# Reading an antibody interface with a bacterial thioesterase

This site on a bacterial thioesterase poses a mixed chemical problem. A helix presents glutamates beside leucine and alanine, while nearby strands and loops offer positive charges, nonpolar groups and exposed backbone. A binder must cover the greasy parts without stranding the polar ones away from water.

Target sequence: MPRVFTQTFTVPPDAIDELRHVNNLKYLAWMQDVAIAHSTARGWPLERYLRSGAGFVVRSHAIEYRRPAFLGEEIALHTWVAGFGQRSSPRKYLFRRTRDNQILATAETGWVFVDFRSGQPRDIPDDLRAAFEVVPPEEEEALLAA

Starting antibody Fv: VH: QVQLQESGPGLVKPSETLSLTCTVSGFSLTKYNMHWVRQAPGKGLEWLGVIRYDGNTYYNTPFTSRLTISVDTSKNQFSLKLSSVTAADTAVYYCAREIFSDLRHWGQGTLVTVSS VL: EIVLTQSPDFQSVTPKEKVTITCRASQSIGSKLHWYQQKPDQSPKLLIKHADVLFSGIPSRFSGSGSGTDFTLTINSLEAEDAATYYCQQFSIDSFTFGQGTKLEIK

Here is the predicted structure of the unmutated complex.
């Protein structure tokens, strides 16, 4: 599997606000969906987190909106794990319009791994770390430069 | 391959304008946010400001009235102008390229001394 | 505006010693904090990103922790080459402020 996970989709009507652009809140929904899809593709669906009694919660989001997106446009949403701390992991995102290869947005999520019973941060298990290939700086830079 | 190189005068007189240029190679300025950071002798790093990929600028609050950062994409250069300098503006000036929030690539720095 | 206060300003250290440097933000910044290392006469280098994620190629003796307002950089077994000044930096869309720095010297 590629280190960068990609989903391609067409902007649906329900993503459009009164100004005929994609609603900025919709980007957050797409980020969550692609993160879940990536984790599932790596063998960590929600059920496995629940069985293990621990999982990731969001500490923070950051989004930079570069260009508006419009109804019917095709977006390639790229996401990757940018690293692992002891109990945390930054996930990064790049939204690219396929027609003209323009960057629509870049984003990141700070995830914290928590025990579901205690609610406290805990160490990320080795088998979970091994399921994701951390994207090296050179590939991250190449994705932005494309 | 990615290179950043600061250039400008080593000496500037008080009350004049300090002008520096960062020449880049190995990438296009139109895709990146670019920063200026300085360091007075024996002191810490001080962030001056950023020019974003789209040409918008943000400056550290103390510098908003004196600082201008601009870009010339045809020359692969971005520039700093700091007006009305005093001895307090003596520092090594660095340019840096941002990659997803971190200042990943730095020039070697250039010393500017403000003296009569 | 966000102020980052590092402690200590200076520390004289012995090789193999565990060293702890702190950074306190004047308001919560989540985990939006990086650590940089600067050796004499060199440009700064990225050391740790997002408070606790080691940058590629940085030795595993370095670690970071914290969120909100209180952050820590730890060197678990100091090497002589780690003598340097260390800076925390907060980041946002329009602000990239540094702490005042912590200088480590070998005894």
């Amino acid at each position: 599997m590629p280190r960068v996970f990609t989903q391609t989709f067409t902007v649906p009507p329900d993503a459009i606000d009164e100004l005929r652009h994609v609603n900025n809140l919709k980007y957050l929904a797409w980020m969550q969906d692609v993160a879940i899809a990536h984790s599932t593709a790596r063998g960590w669906p929600l059920e496995r987190y629940l069985r293990s009694g621990a999982g990731f919660v969001v500490r923070s989001h950051a989004i930079e909106y570069r260009r508006p997106a419009f109804l019917g446009e095709e977006i390639a949403l790229h996401t990757w794990v940018a690293g692992f701390g002891q109990r945390s992991s930054p996930r990064k995102y790049l939204f690219r319009r396929t027609r003209d290869n323009q960057i629509l947005a870049t984003a990141e999520t700070g995830w914290v791994f928590v025990d579901f019973r205690s609610g406290q941060p805990r160490d990320i298990p080795d088998d979970l770390r091994a399921a994701f290939e951390v994207v090296p700086p050179e590939e991250e830079e190449a994705l932005l430069a494309a | 391959q990615v290179q950043l190189q600061e250039s400008g005068p080593g000496l500037v007189k008080p009350s004049e304008t300090l002008s520096l240029t960062c020449t880049v190679s190995g990438f296009s300025l139109t895709k990146y946010n670019m920063h200026w950071v300085r360091q007075a002798p024996g002191k810490g790093l001080e962030w001056l400001g950023v020019i974003r990929y789209d040409g918008n600028t943000y400056y550290n609050t103390p510098f908003t009235s004196r600082l201008t950062i601009s870009v010339d994409t045809s020359k692969n250069q971005f520039s700093l102008k700091l007006s009305s300098v005093t001895a307090a503006d003596t520092a090594v000036y660095y340019c840096a390229r941002e990659i997803f929030s971190d200042l990943r690539h730095w020039g070697q720095g250039t010393l500017v001394t403000v003296s009569s | 505006e966000i102020v980052l206060t590092q402690s200590p300003d200076f520390q004289s250290v012995t090789p193999k010693e565990k060293v702890t440097i702190t950074c306190r933000a004047s308001q919560s910044i989540g985990s939006k904090l990086h650590w940089y290392q600067q050796k004499p006469d060199q440009s700064p280098k990225l050391l740790i990103k997002h408070a606790d994620v080691l940058f590629s190629g940085i030795p595993s003796r370095f670690s970071g922790s914290g969120s909100g307002t209180d952050f820590t950089l730890t060197i678990n077994s100091l090497e002589a080459e780690d003598a340097a000044t260390y800076y925390c930096q907060q980041f946002s869309i329009d602000s990239f402020t540094f702490g005042q720095g912590t200088k480590l010297e070998i005894k």

None of these binders has been made or assayed; all structures and outcomes are computed. Numbering runs sequentially along each chain rather than following an antibody scheme. Each mutant is built on, and compared with, the baseline, meaning the best design so far.

## Light-chain D52E

Light-chain D52, in CDR-L2, hydrogen-bonds to target S88. Does lengthening it to glutamate make the binder less effective in the prediction?

Result: No, it is predicted to be more effective, and this mutant becomes the baseline. Glutamate keeps the bond to target S88, so the contacts alone do not explain the gain. Its extra reach may allow a more comfortable geometry.

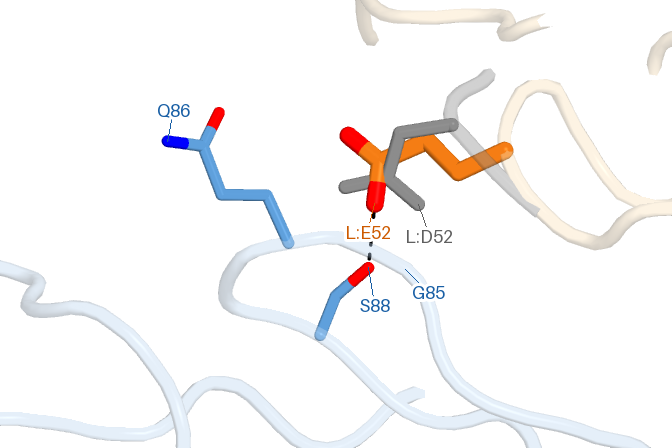
Light-chain D52E, with the old side chain in gray, the new one in orange, and target G85, Q86 and S88 in blue. Throughout, dashed lines are the polar contacts of just the one model drawn; the description keeps to bonds found in a majority of the models.

## Heavy-chain I99T and light-chain E52Y

Heavy-chain I99, in CDR-H3, rests against target E141, while light-chain E52 bonds to target S88. Would weaker binding be expected with threonine and tyrosine in their respective places?

Result: Yes, far weaker binding is predicted, and the baseline stands. The mutant cannot be placed reliably on the target, and the pairing hides each change's share of the loss.

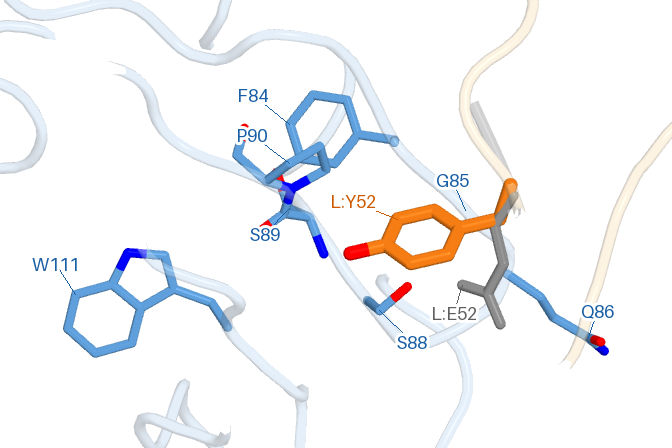
Light-chain E52Y, overlaid on the baseline's pose, near target F84, Q86, S88 and P90.

## Light-chain E52L

Leucine replaces light-chain E52, the hydrogen-bond partner of target S88. How does this alter predicted recognition of the target?

Result: Predicted recognition worsens greatly, and glutamate stays. No dependable bound arrangement emerges. Leucine's side chain cannot hydrogen-bond, which suggests that this polar strand and loop need an acceptor such as a carboxylate.

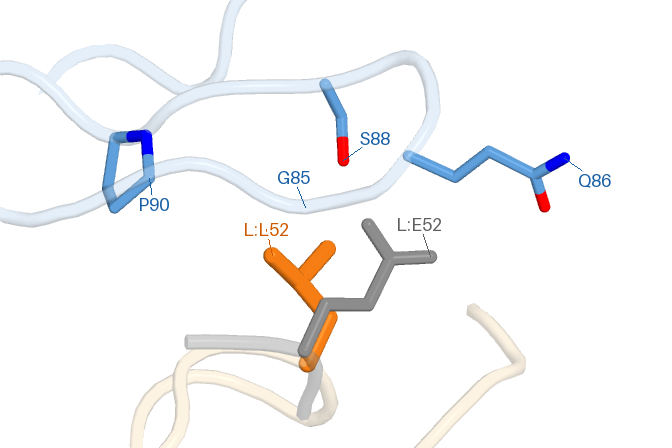
Light-chain E52L beside target G85, Q86, S88 and P90.

## Heavy-chain I99Y

Heavy-chain I99 lies against E141 on the target helix. What does a change to tyrosine do to computed affinity?

Result: It sharply reduces computed affinity, so the change is dropped. The modelled complex is too uncertain to assign contacts. One possibility is that tyrosine's hydroxyl finds neither room nor a suitable partner here.

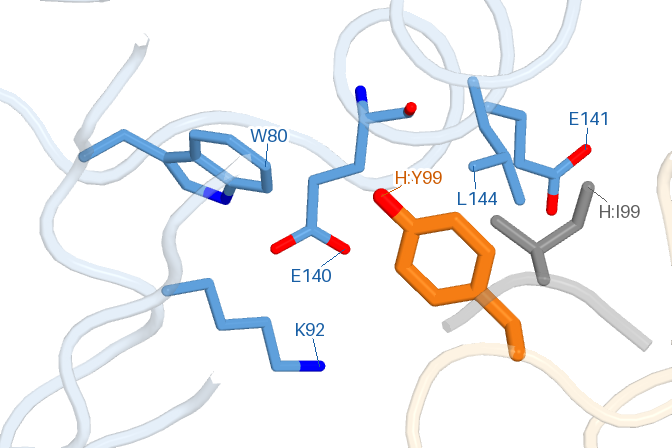
Heavy-chain I99Y among target W80, K92, E140, E141 and L144.

## Heavy-chain I99S and light-chain S56Y

Heavy-chain I99 touches target E141, and light-chain S56, in CDR-L2, touches target P137. Are serine at the first position and tyrosine at the second expected to make the binder stickier?

Result: No, it is expected to be less sticky, and neither change is kept. Its placement on the target is uncertain. Lost nonpolar surface or crowding near target P137 could contribute, but the effects cannot be separated.

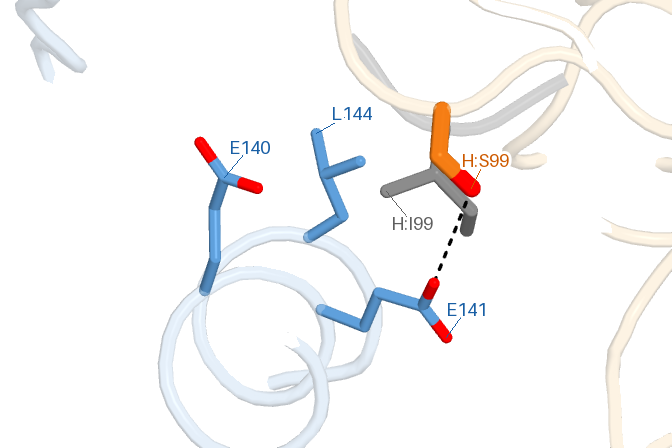
Heavy-chain I99S with target E140, E141 and L144.

## Heavy-chain I99F

Phenylalanine now replaces heavy-chain I99, which contacts target E141. Does this render the binder less effective in the model?

Result: No, modelled binding is far more effective, and this mutant becomes the baseline. The ring lies against target K92, E140, E141 and L144. Neighbouring heavy-chain F100 gives up target E140 and L144 and reaches A107. Heavy-chain Y53 gains contact with target E64, and heavy-chain K31 gains a backbone hydrogen bond with target R66.

The ring probably suits the leucine and the hydrocarbon stems of the charged residues. Tyrosine's very different outcome suggests that this spot cannot accommodate a hydroxyl at the ring's tip.

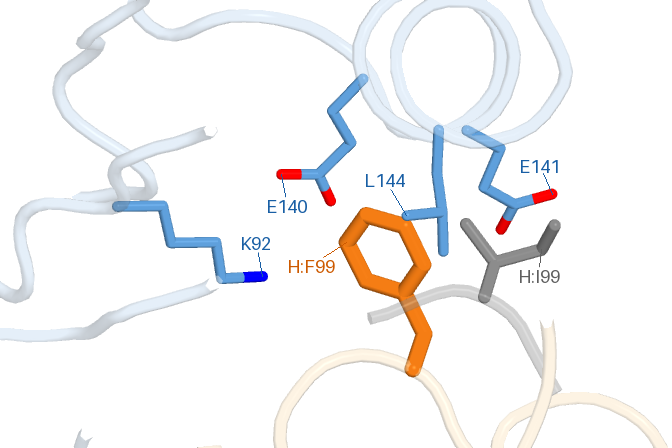
Heavy-chain I99F with target K92, E140, E141 and L144.

## Heavy-chain R104Y

Heavy-chain R104, in CDR-H3, forms salt bridges with target E140 and E141 but also sits near the like charge of target K92. Would a tyrosine mutant be expected to bind less well than the baseline?

Result: Yes, much weaker binding is predicted, and arginine remains. There is no trustworthy pose to inspect, but losing the salt bridges probably outweighs any relief from repulsion.

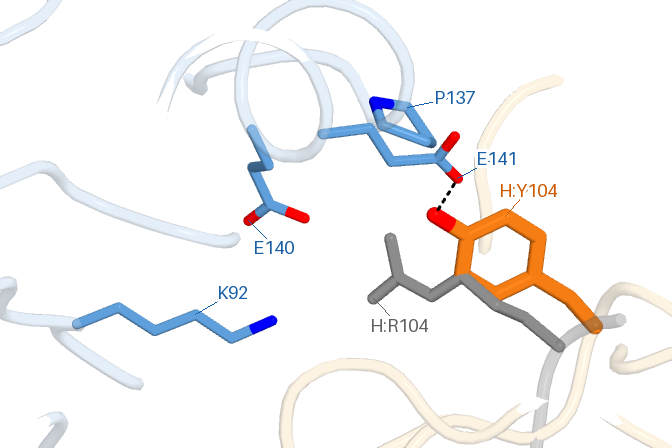
Heavy-chain R104Y near target K92, P137, E140 and E141.

## Heavy-chain R104L

Leucine takes the place of heavy-chain R104, the partner of target E140 and E141. How does modelled recognition respond?

Result: Modelled recognition worsens severely, leaving the baseline as it is. Again the binder has no well-defined position. With both aromatic and aliphatic replacements faring poorly, positive charge appears to be what these glutamates need.

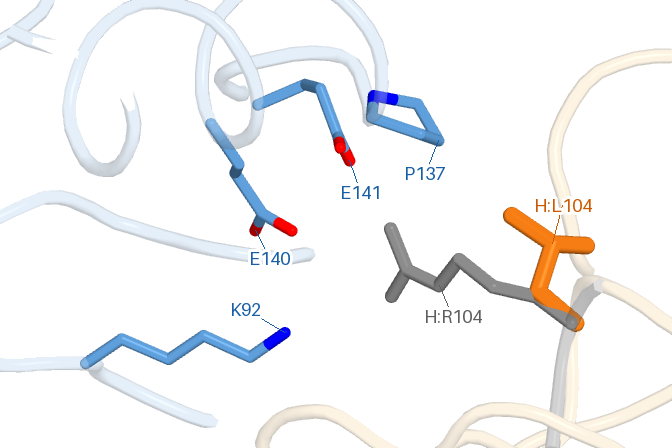
Heavy-chain R104L near target K92, P137, E140 and E141.

## Heavy-chain Y32F

Heavy-chain Y32, in CDR-H1, leans on target L144. What does removing its hydroxyl, leaving phenylalanine, do to predicted affinity?

Result: It raises predicted affinity, and the change joins the baseline. The ring now touches target A145 as well as L144, and a wholly nonpolar side chain plausibly matches that patch better. The gain comes despite lost contacts, including heavy-chain K31's hydrogen bond to the target A145 backbone and light-chain S31's packing against target R59.

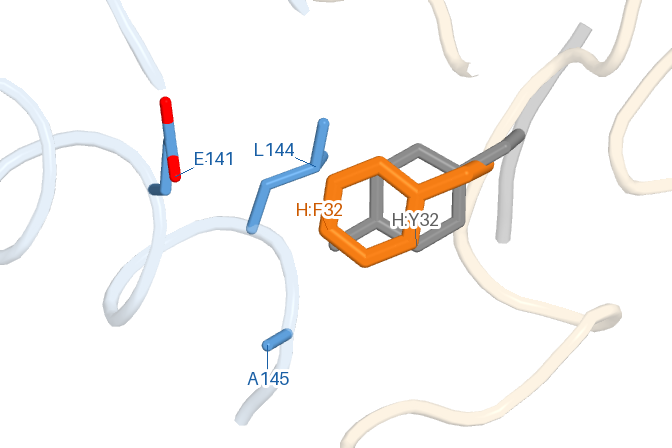
Heavy-chain Y32F beside target E141, L144 and A145.

## Heavy-chain Y53D

Heavy-chain Y53, in CDR-H2, lies across target E64 and R66. Is aspartate predicted to make the binder stickier?

Result: No, it is predicted to be less sticky, so tyrosine is retained. Aspartate still touches target R66 and forms salt bridges with R66 and R67, but it loses the ring's contact with target E64. Heavy-chain E98 also comes near the like charge of target E64, and light-chain E52 loses a hydrogen bond that it makes in the baseline to the target Q86 backbone. The new ion pairs apparently fail to repay these costs.

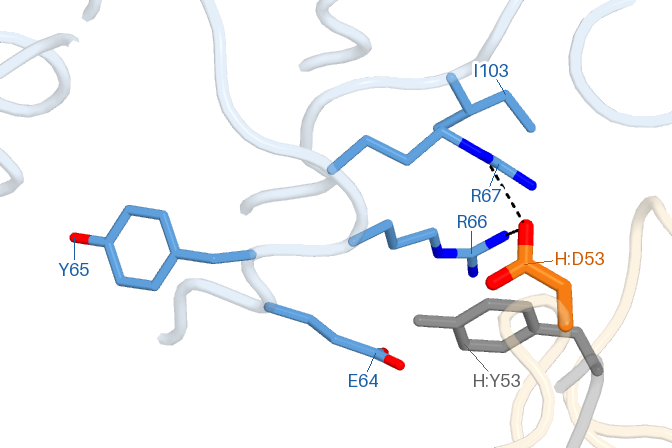
Heavy-chain Y53D with target E64, Y65, R66 and R67.

## Heavy-chain R52Y

Heavy-chain R52, also in CDR-H2, forms a salt bridge with target E64. Does tyrosine render the binder less effective, as computed?

Result: No, computed binding is about equally effective, and the baseline keeps arginine. Tyrosine rests against target E64, and light-chain S31 regains its packing against target R59. Either packing compensates or this salt bridge contributes little.

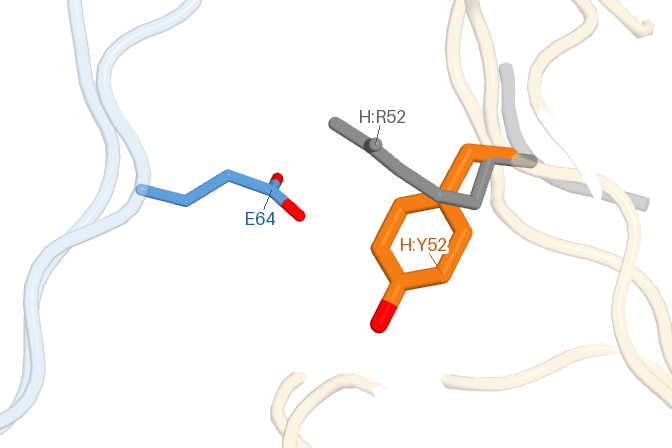
Heavy-chain R52Y next to target E64.

## Heavy-chain F32S

Heavy-chain F32 covers target L144 and A145. Would poorer binding be expected with serine there?

Result: Yes, far poorer binding is predicted, and phenylalanine stays. Serine makes no lasting contact with the target. Heavy-chain K31 recovers its bond to the target A145 backbone, but target E141 loses its salt bridge with heavy-chain R104 and its hydrogen bond with heavy-chain H105. The ring may therefore also help seat CDR-H3 against the helix.

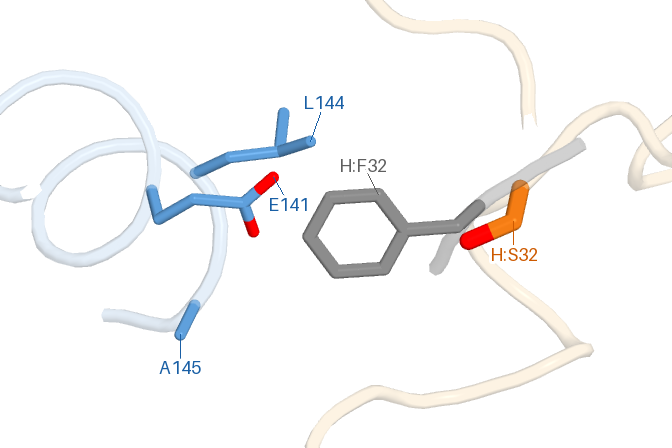
Heavy-chain F32S beside target E141, L144 and A145.

## Heavy-chain F99I

Heavy-chain F99 spans target K92, E140, E141 and L144. How does returning it to isoleucine alter predicted recognition?

Result: Predicted recognition becomes far worse, and the baseline holds. Isoleucine reaches only target E141 and L144. Heavy-chain F100 picks up target E140 and L144, while light-chain E52 loses its contacts with target G85 and Q86. The branched side chain seems unable to fill the space between helix and strand as the ring does.

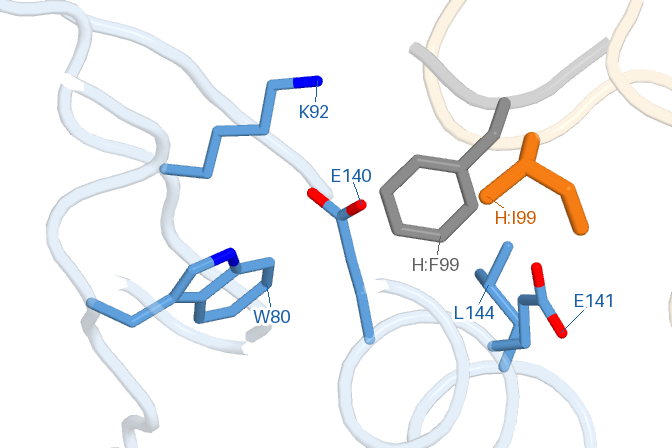
Heavy-chain F99I among target W80, K92, E140, E141 and L144.

## Heavy-chain F99P

Proline replaces the heavy-chain F99 ring that lies between target K92 and the helix. What does this do to expected affinity?

Result: It reduces expected affinity and is not carried forward. Proline touches only target E141, and heavy-chain F100 loses target T106 while gaining E140. Reduced packing is the likely cost. New contacts, such as heavy-chain F32 with target E141, may soften it, but they do not clearly explain why proline suffers less than isoleucine.

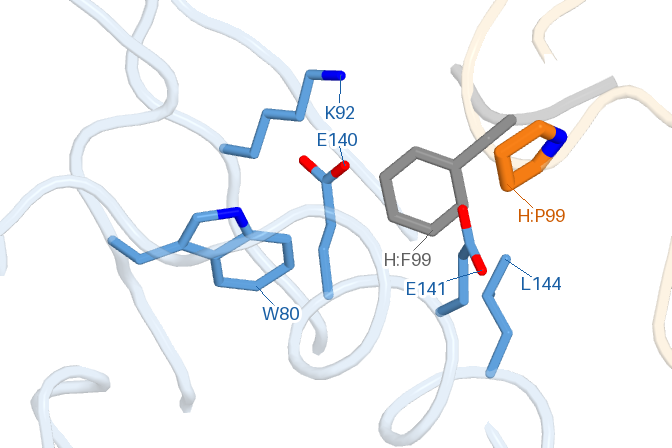
Heavy-chain F99P among target W80, K92, E140, E141 and L144.

## Heavy-chain F100D and light-chain H50K

Heavy-chain F100, in CDR-H3, sits against target K92 and T106. Light-chain H50, in CDR-L2, touches target P90 and hydrogen-bonds to target E108. Do aspartate and lysine, respectively, make the modelled binder stickier?

Result: No, it is modelled as far less sticky, and both changes are discarded. No reliable complex is obtained. Flat rings may fit these strands better than charged groups do, although neither change is examined alone.

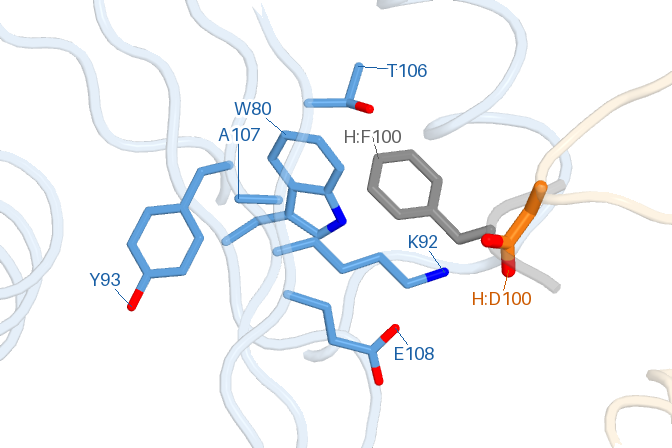
Heavy-chain F100D near target W80, K92, T106 and E108.

## Heavy-chain N33D and light-chain S31Q

Heavy-chain N33, in CDR-H1, has no persistent target contact, while light-chain S31, in CDR-L1, hydrogen-bonds to target R59. Are aspartate and glutamine, respectively, predicted to render the binder less effective?

Result: No, more effective binding is predicted, and both changes enter the baseline. Light-chain Q31 bonds to target S88 instead, and heavy-chain D33 still has no stable partner on the target. Heavy-chain R52 loses its salt bridge with target E64, and light-chain E52 its contact with target G85. Glutamine's reach or the added negative charge could help, but neither can be credited alone.

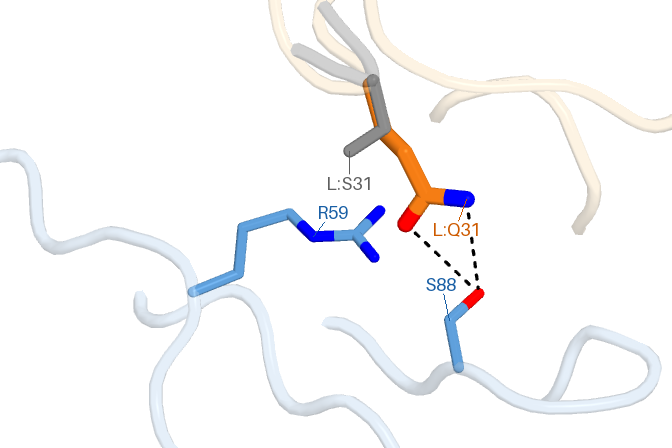
Light-chain S31Q with target R59 and S88.

## Light-chain Q31E

Light-chain Q31 hydrogen-bonds to target S88. Would weaker binding be expected from glutamate, its charged counterpart?

Result: No, comparable binding is predicted, and glutamine stays. Glutamate lies against target R59 and forms a salt bridge with it, giving up target S88. The exchange appears roughly even.

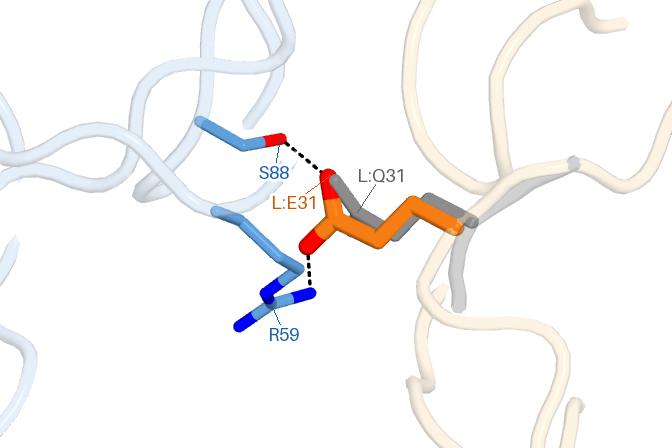
Light-chain Q31E with target R59 and S88.

## What this target wants from a binder

The best design carries heavy-chain Y32F, N33D and I99F with light-chain S31Q and D52E. It is predicted to bind far better than the start, and its interface is modelled with confidence.

Final sequence: VH: QVQLQESGPGLVKPSETLSLTCTVSGFSLTKFDMHWVRQAPGKGLEWLGVIRYDGNTYYNTPFTSRLTISVDTSKNQFSLKLSSVTAADTAVYYCAREFFSDLRHWGQGTLVTVSS VL: EIVLTQSPDFQSVTPKEKVTITCRASQSIGQKLHWYQQKPDQSPKLLIKHAEVLFSGIPSRFSGSGSGTDFTLTINSLEAEDAATYYCQQFSIDSFTFGQGTKLEIK

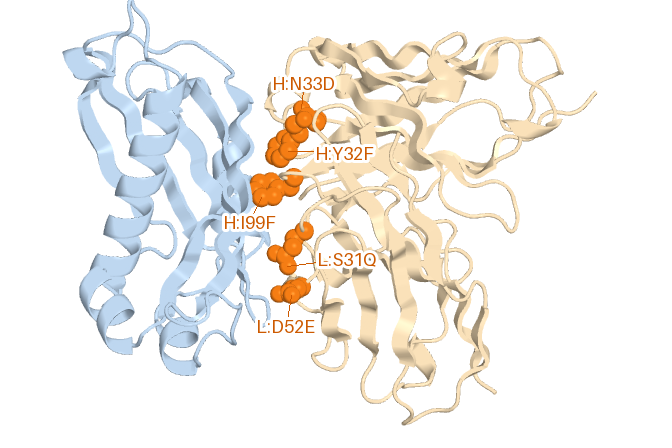
The final complex, with the target in pale blue, the binder in pale orange, and side chains that differ from the start as orange spheres.

Along the target helix, the predictions favor phenylalanine at heavy-chain 99 and 32, together with arginine at heavy-chain 104 to pair with target E140 and E141. Near target S88, they favor glutamate at light-chain 52 and accept glutamine or glutamate at light-chain 31. On the heavy chain, tyrosine is preferred to aspartate at position 53, while position 52 tolerates arginine or tyrosine. Heavy-chain F100 and light-chain H50 cover the target strands and seem worth keeping, though the evidence concerns only the pair.

The predictions argue against hydroxyl-bearing or smaller side chains at heavy-chain 32 and 99, and against removing the charge at heavy-chain 104 or light-chain 52. They also caution against trading a well-seated ring for a salt bridge simply because an opposite charge lies nearby.